The target is an archaeal radical SAM domain protein, possibly a single domain of it.

Target sequence: MNWAFKVIRVRCETALSRSGLPGLDYALNPYTGCAHACIYCYARMYTRNREVSENWGSIVLVKENIVDVLKREVSTHPRGTVGVGTVTDAYQPVEAVYRLTRRSLELLLKHGFHASIQTKNPLILRDIDILTRYRGLVDVGFTVTTLDSEVSRFIEPRAPPPGARVRALEKLSEEGIPVWVFYGPIIPGLNSDEATIEGIIELSRRLNATLYYDPLHVKKFMETPGHALYTYAGRIREEWRSVERKIREECRKLGVVCKPGFANG

Starting nanobody, numbered sequentially along the chain: QVQLVESGGGLVQPRGSLRLSCAASGFVSDIIVMSWYRQAPGKEREMVSTIVVGYDLTNYSDSVKGRFTISRDNAKNTVYLHMNSLKPEDTAVYYCNAFSSDDNPWGQGTQVTVSS

Folding the sequences together gives this model.
């Protein structure tokens, strides 16, 4: 059975918003909501549309005019670094149909903006042609929460499996595109075992990629009885220091640059 | 690697119908998107229809909307193109394409001919 969800076309007034995240001047989000339906996703806390935030994974808004708006903004806005998909995955399934992320990237890169892209989806490989053309103006990170498909199906039920993400990273790296790995959120008891830590750090070593890591930051919606992560919320405080120590030790052992992720989650 | 085999092409009268099939085999678990393209004599290959694997998401070119339907049998890893209300302009070789994290193969094509 296919994953059912609702797509709603909307119009936007701005394409580039100012970003509060370190290292980003702007954010570009062609979609609101995310069909990957990750149970840990913090983006729902930053989503003003209540129908979307309360039905996360089931509703995606498509900003149908975002490229037209962006066309005007690239002529008036100072150049800088754009986070592509900061509160959504810009390469989620709807991108295969609407192509707003691809069209936005072409426009940004043509005008000299730097695009920093984080995704879980190998669909980004469709756009290798423009990423390689503007190799000096892009970086691509993949979220690799685990290498275990069963754990991934539990926490990221509609996202591509870990193996597909790893293969996409390898392909991007082979094309000379700067890549990085995001190991997070780390949920003690689910994706913090030694084999997972060692495997993800070894992946980062093989790709010569910086590893960013971040623990699960517990949010109000996770503390509701019945939420799949409810029983894990208390373990983070008690176990995180030990998990982080193991990560740092393994990174040092393998010579991998490892940094705490964006602390605000 | 993914291999694609198309079938179902043939000669059909105007306003007739055909169903094309594209069976995918090999490493099919990573396929993200399957598509039908067509190439008429003297023209460039063009997208006809696309389906996102695992989702109720499809796309159609304007020239076929309302007449063609793409569908997928997940168990068989087979994509179908149901073509109705066929016109002579639909005459072309129809190609199946798959996009995955690993490769982006094409089938050999199947000829559809709509008599005028």
């Amino acid at each position: 059975m296919n994953w059912a969800f609702k797509v709603i076309r909307v119009r936007c007034e701005t394409a580039l918003s100012r970003s509060g995240l370190p290292g980003l001047d702007y954010a570009l989000n062609p979609y609101t909501g995310c069909a990957h339906a990750c149970i840990y996703c913090y983006a729902r806390m930053y989503t003003r549309n209540r129908e979307v935030s309360e039905n996360w994974g089931s509703i995606v808004l498509v900003k149908e005019n975002i490229v037209d708006v962006l066309k005007r903004e690239v002529s008036t806005h100072p150049r800088g670094t754009v986070g592509v998909g900061t509160v959504t995955d810009a390469y989620q399934p709807v991108e295969a149909v609407y192509r707003l992320t691809r069209r936005s990237l072409e426009l940004l890169l043509k005008h000299g903006f730097h695009a920093s892209i984080q995704t879980k989806n190998p669909l980004i490989l469709r756009d290798i042609d423009i990423l390689t053309r503007y190799r000096g103006l892009v970086d691509v990170g993949f979220t690799v929460t685990t290498l275990d498909s069963e754990v991934s199906r539990f926490i990221e039920p509609r996202a591509p499996p870990p193996g597909a993400r790893v293969r996409a990273l390898e392909k991007l790296s082979e094309e000379g595109i700067p890549v990085w790995v995001f190991y997070g959120p780390i949920i003690p008891g689910l994706n913090s075992d030694e084999a997972t830590i060692e495997g993800i750090i070894e992946l980062s070593r093989r790709l010569n990629a910086t590893l960013y890591y971040d623990p699960l930051h517990v949010k109000k919606f996770m503390e509701t009885p019945g939420h799949a992560l409810y029983t894990y919320a208390g373990r983070i405080r008690e176990e995180w220091r030990s998990v982080e120590r193991k990560i740092r030790e393994e990174c040092r052992k393998l010579g991998v640059v490892c940094k705490p992720g964006f602390a605000n989650g | 690697q993914v291999q694609l085999v198309e079938s179902g092409g043939g000669l059909v009268q105007p306003r007739g119908s055909l169903r094309l099939s594209c069976a995918a085999s090999g490493f099919v678990s990573d396929i993200i998107v399957m598509s039908w393209y067509r190439q008429a004599p003297g023209k460039e290959r063009e997208m006809v229809s696309t389906i996102v694997v695992g989702y109720d998401l499809t796309n159609y070119s304007d020239s076929v909307k309302g007449r063609f339907t793409i569908s997928r049998d997940n168990a068989k890893n087979t994509v179908y193109l149901h073509m109705n209300s066929l016109k002579p302009e639909d005459t072309a070789v129809y190609y199946c394409n798959a996009f995955s994290s690993d490769d982006n193969p094409w089938g050999q094509g199947t000829q559809v001919t709509v008599s005028s």

All structures and binding effects described here come from computational prediction, not from measurement.

The first design makes two substitutions in the binder, V28T in CDR1 and S101G in CDR3. Val28 has no lasting contact with the target, while Ser101 rests against target Pro122 and Ala164. Predicted affinity increases, and this design becomes the parent sequence. Thr28 also lacks a steady partner, and Gly101 only grazes target Leu125. In CDR2, Asp56 gains a backbone hydrogen bond with target Trp3 and contact with Ala4, and Leu57 reaches target Val97. Meanwhile, binder Phe27 and Asp30 let go of target Arg167, and binder Tyr55 loses its hydrogen bond to target Asn2. The gain may come from CDR2 settling more closely, but neither substitution can be credited alone.

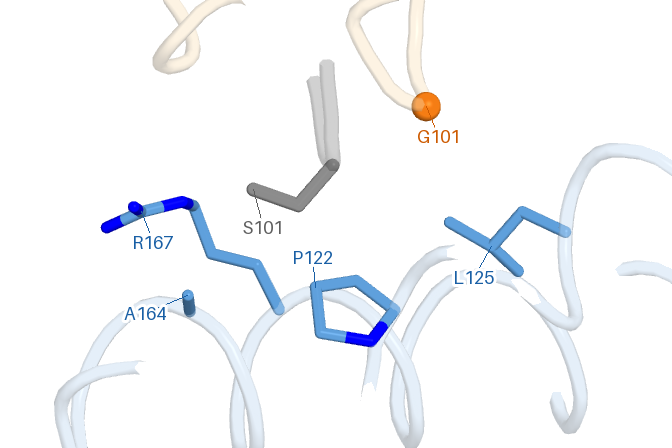
S101G near target Pro122, Leu125 and Ala164, with the old side chain gray, the new one orange and target residues blue. Dashes in these pictures mark polar contacts in a single prediction; the text goes by what most predictions agree on, which may be fewer bonds.

The next design combines Y55R, F99Q and D102T. Binder Tyr55 lies against target Trp3, Phe5 and Pro93 and hydrogen-bonds to the Arg158 backbone. In CDR3, Phe99 covers target Leu123, Leu125 and Arg126, and Asp102 brushes target Lys171. Predicted affinity decreases sharply, and the model finds no reliable binding position. Trading two aromatic rings for flexible polar chains probably removes important nonpolar packing.

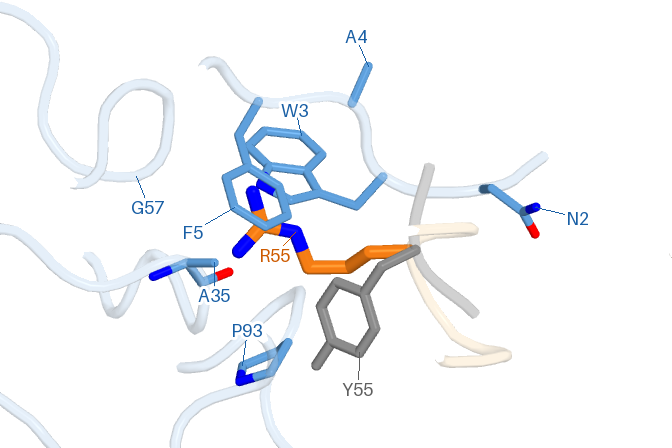
Y55R, overlaid on the parent's pose, near target Trp3, Phe5 and Pro93.

D56E, F99Y and D102E are tried together. Binder Asp56 pairs backbones with target Trp3 and touches Ala4, while binder Phe99 and Asp102 sit as just described. The result is a large decrease in predicted affinity. Each substitution is chemically conservative, yet the binder can no longer be placed with confidence, so no contacts are available to show which is responsible.

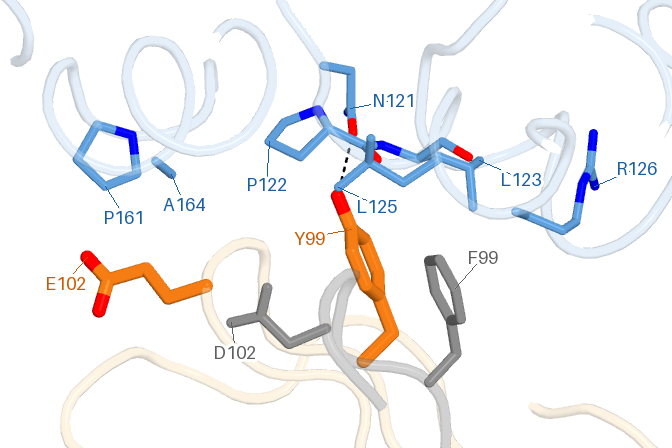
F99Y and D102E, with target Pro122, Leu123, Leu125 and Arg126.

L57M changes a CDR2 leucine that nestles among target Phe5, Pro93, Val94 and Val97. Predicted affinity decreases steeply, with no dependable pose for the complex. Since methionine is also nonpolar, hydrophobicity alone seems insufficient here, and the patch may prefer the branched shape of leucine.

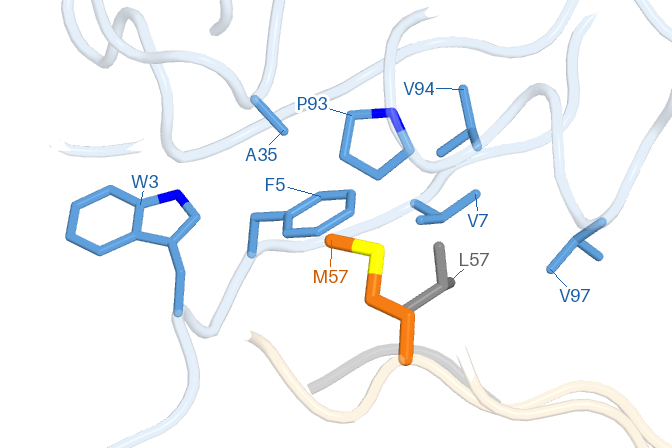
L57M, superimposed on the parent's pose, among target Phe5, Pro93, Val94 and Val97.

V52Y replaces a small CDR2 side chain that leans on target Pro93. This brings a large decrease in predicted affinity and leaves the binding position uncertain. A plausible reason is that a tyrosine ring needs more room than exists between the loop and the target helix.

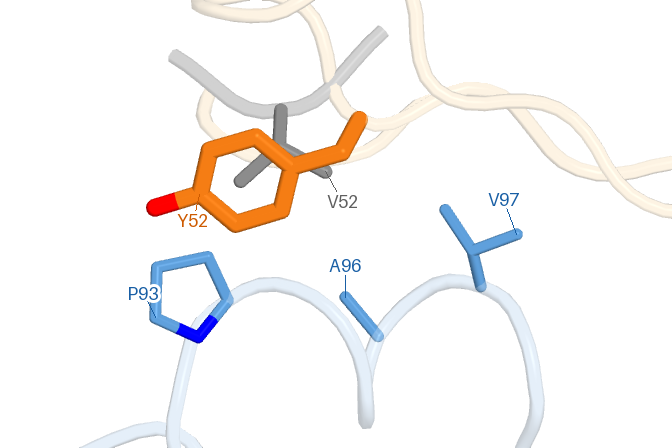
V52Y beside target Pro93, Ala96 and Val97.

G101I puts a side chain back in CDR3, where glycine only skims target Leu125. Predicted affinity increases, and Ile101 joins the parent sequence. The isoleucine packs against target Pro122, Leu125, Ala164 and Arg167. Binder Asp30 regains its salt bridge to target Arg167, and framework Asn74 hydrogen-bonds to target Asn2, although binder Phe99 slips off target Leu123. The branched hydrocarbon likely helps by filling a largely nonpolar space between two helical stretches of the target.

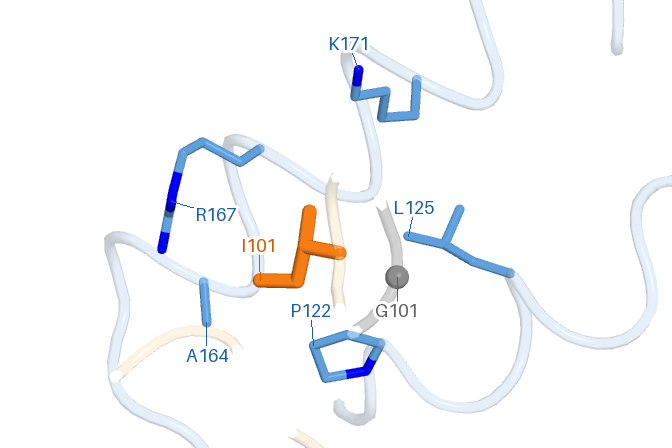
G101I among target Pro122, Leu125, Ala164 and Arg167.

D30N removes the charge from the CDR1 aspartate that forms the salt bridge with target Arg167. Predicted affinity is essentially unchanged, and the parent sequence keeps Asp30. Asn30 makes no persistent contact, which suggests that the bridge adds little. On a protein surface, the attraction between charges is often offset by the cost of shedding their water.

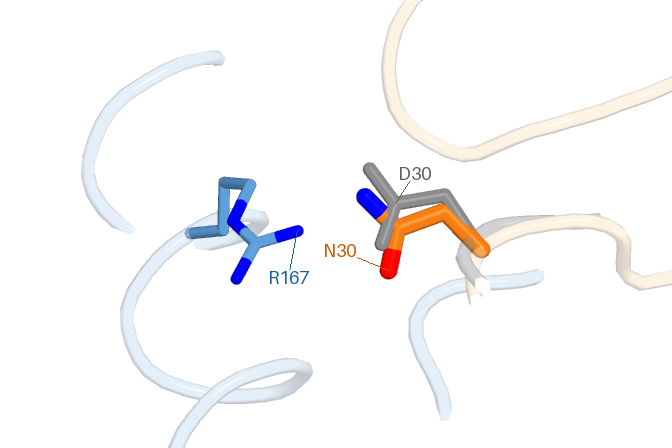
D30N next to target Arg167.

Another design carries I32L, G54E and Y55H. Binder Ile32 contacts target Pro122 and Leu123. In CDR2, Gly54 shares a backbone hydrogen bond with target Trp3, and Tyr55 spans target Trp3, Phe5, Pro93 and Arg158. Predicted affinity decreases greatly. Leu32 and Glu54 keep only glancing contacts, and His55 preserves the ring packing without the hydrogen bond to target Arg158. Binder positions 54 and 56 both lose their backbone pairing with target Trp3. Glycine may allow a loop shape that glutamate cannot, though the other substitutions could share the blame.

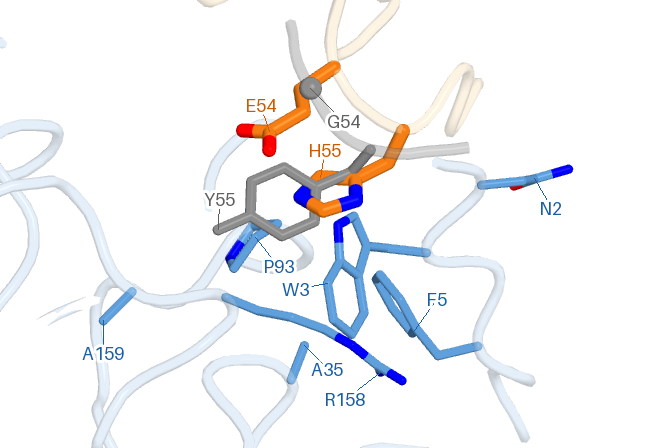
Y55H and G54E near target Trp3, Phe5, Pro93 and Arg158.

G54V, Y55P and L57V all fall in CDR2, replacing that same glycine and tyrosine along with the leucine on the target's Pro93, Val94 and Val97 patch. A large decrease in predicted affinity follows. The binder shifts, leaving Pro55 against target Pro93 and Arg158 and Val57 against target Trp3 and Phe5, while Val54 makes only faint contacts. The backbone pairing with Trp3 disappears again, possibly because valine and proline restrict the conformations open to the loop.

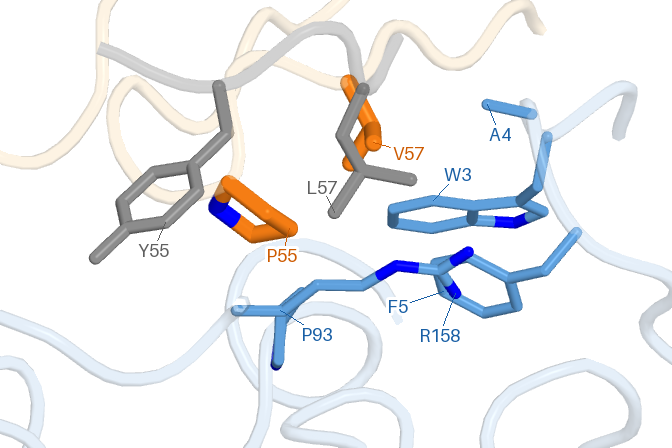
Y55P and L57V, with the parent binder laid onto the new pose, near target Trp3, Phe5, Pro93 and Arg158.

V33H and T58I alter two lightly engaged binder residues: Val33 just reaches target Ala96 and Leu123, and Thr58 brushes target Val97. Predicted affinity decreases. His33 keeps the same light contacts, and Ile58 has no steady partner. Binder Asn74 loses its hydrogen bond to target Asn2, while binder Phe99 picks up target Leu123. These small changes do not clearly explain the result.

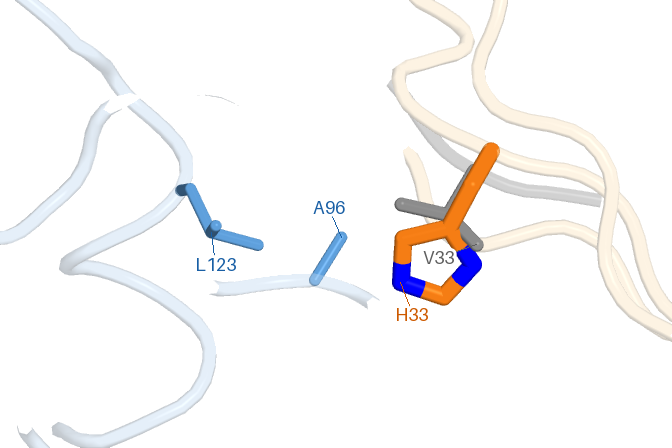
V33H beside target Ala96 and Leu123.

F99Y is now tested by itself, adding a hydroxyl to the CDR3 ring that lies on target Leu125 and Arg126. Predicted affinity decreases sharply. Tyr99 keeps that packing and even hydrogen-bonds to the backbone of both residues, so the contacts do not account for the loss. One possibility is that burying the hydroxyl costs more than the new bonds return. This substitution may also have been enough to undermine the earlier design that combined it with D56E and D102E.

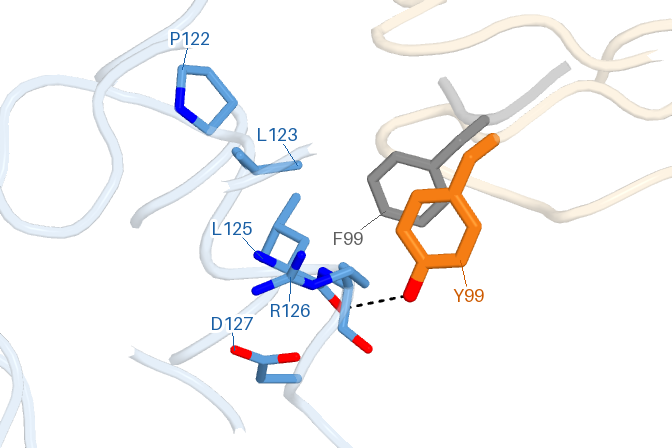
F99Y with target Leu123, Leu125 and Arg126.

S29E, D56V and D103G change one residue in each CDR. Binder Ser29 and Asp103 have no stable target contact, whereas Asp56 pairs with the backbone of target Trp3 and touches Ala4. Predicted affinity increases, and all three substitutions enter the parent sequence. Val56 keeps the backbone hydrogen bond and packs against target Asn2, Trp3 and Ala4, while Glu29 and Gly103 remain unengaged. Binder Phe27 returns to target Arg167, and binder Leu57 loses target Phe5. Valine favors an extended backbone and offers nonpolar surface, making it a plausible contributor, but its effect is not isolated.

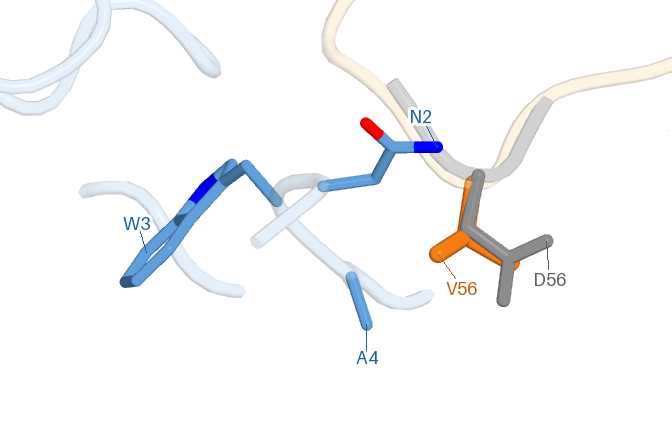
D56V alongside target Asn2, Trp3 and Ala4.

G54Q and I101Y are made on this updated parent. Binder Gly54 bonds to the backbone of target Trp3, and binder Ile101 sits among target Pro122, Leu125, Ala164 and Arg167. There is a large decrease in predicted affinity. Tyr101 keeps target Pro122 and Ala164 but trades the others for Pro160 and Pro161. Gln54 only grazes target Met1 and Trp3, and neither it nor binder Val56 holds the backbone pairing. The ring may be too large for the space isoleucine fills, and the lost pairing echoes the other designs that replace Gly54.

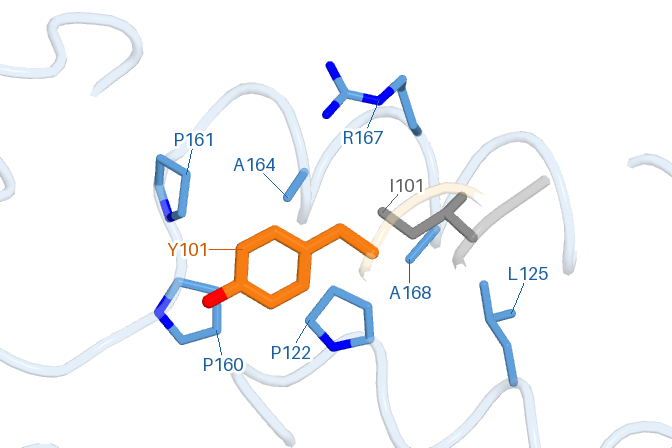
I101Y near target Pro122, Pro160, Pro161 and Ala164.

L57Y, N59A and F99D come as a set. In the parent, Leu57 contacts target Pro93, Val94 and Val97, Asn59 rests on target Val97, and Phe99 covers target Leu125 and Arg126. Predicted affinity decreases steeply. Tyr57 extends its reach to target Phe5 and Val7, and Ala59 still meets Val97, but Asp99 retains only Arg126. Losing the ring over target Leu125 is a likely cost that a negative charge near arginine does not repay, although the bulkier Tyr57 could also contribute.

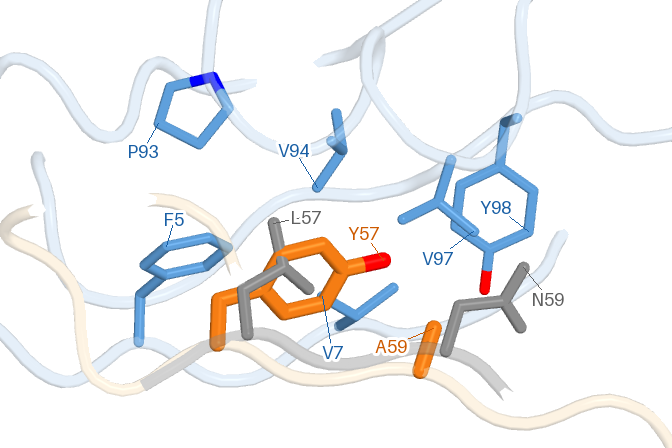
L57Y and N59A with target Phe5, Val7, Pro93, Val94 and Val97.

A further design introduces D30W, V52W and Y55V. Binder Asp30 forms the salt bridge with target Arg167. In CDR2, Val52 now lightly touches target Pro93, Ala96 and Val97, and Tyr55 engages target Trp3, Phe5, Pro93 and Arg158. Predicted affinity decreases greatly, and no trustworthy pose emerges. Crowding at position 52 would agree with the V52Y result, and removing the Tyr55 ring may add to the damage.

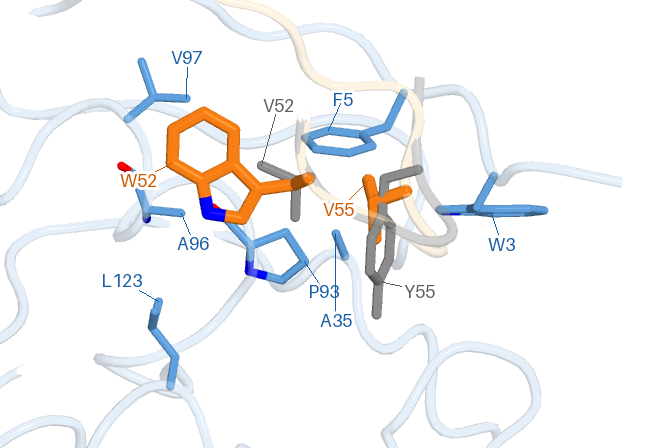
Y55V and V52W, overlaid on the parent's pose, near target Trp3, Phe5, Pro93 and Val97.

The best design overall carries V28T, S29E, D56V, S101I (by way of glycine) and D103G. Its predicted affinity is far higher than that of the starting nanobody, and its interface is modelled with confidence.

Final sequence: QVQLVESGGGLVQPRGSLRLSCAASGFTEDIIVMSWYRQAPGKEREMVSTIVVGYVLTNYSDSVKGRFTISRDNAKNTVYLHMNSLKPEDTAVYYCNAFSIDGNPWGQGTQVTVSS

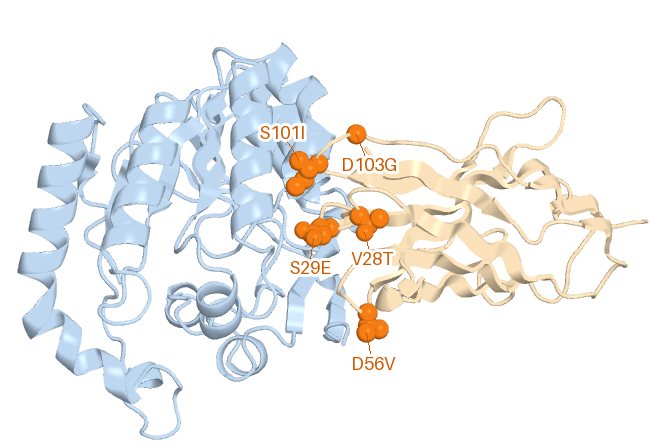
The final complex, with the target pale blue, the binder pale orange and side chains that differ from the start as orange spheres.

Against this target, the predictions favor a binder that combines backbone pairing with closely fitted nonpolar side chains. In CDR2, that means glycine at 54 and a residue such as valine at 56 to pair with target Trp3, and tyrosine at 55 to lie on target Trp3, Phe5 and Pro93 while bonding to Arg158. It also means a small side chain at 52 and leucine at 57, facing the target helix around Pro93 and Val97. In CDR3, the predictions prefer phenylalanine at 99 over target Leu125 and Arg126, and isoleucine at 101 between target Pro122 and Ala164. Single substitutions support the choices at 52, 57, 99 and 101, whereas those at 54, 55 and 56 rest on combined changes.

Charge pairs have less support: the binder's Asp30 bridge to target Arg167 appears dispensable, and its Asp102 bridge to target Lys171, present in the final model, is never tested alone. The predictions argue against replacing Gly54 or Tyr55, adding bulk at 52, or adding polarity at 99, and even swaps as mild as L57M and F99Y carry a large predicted cost.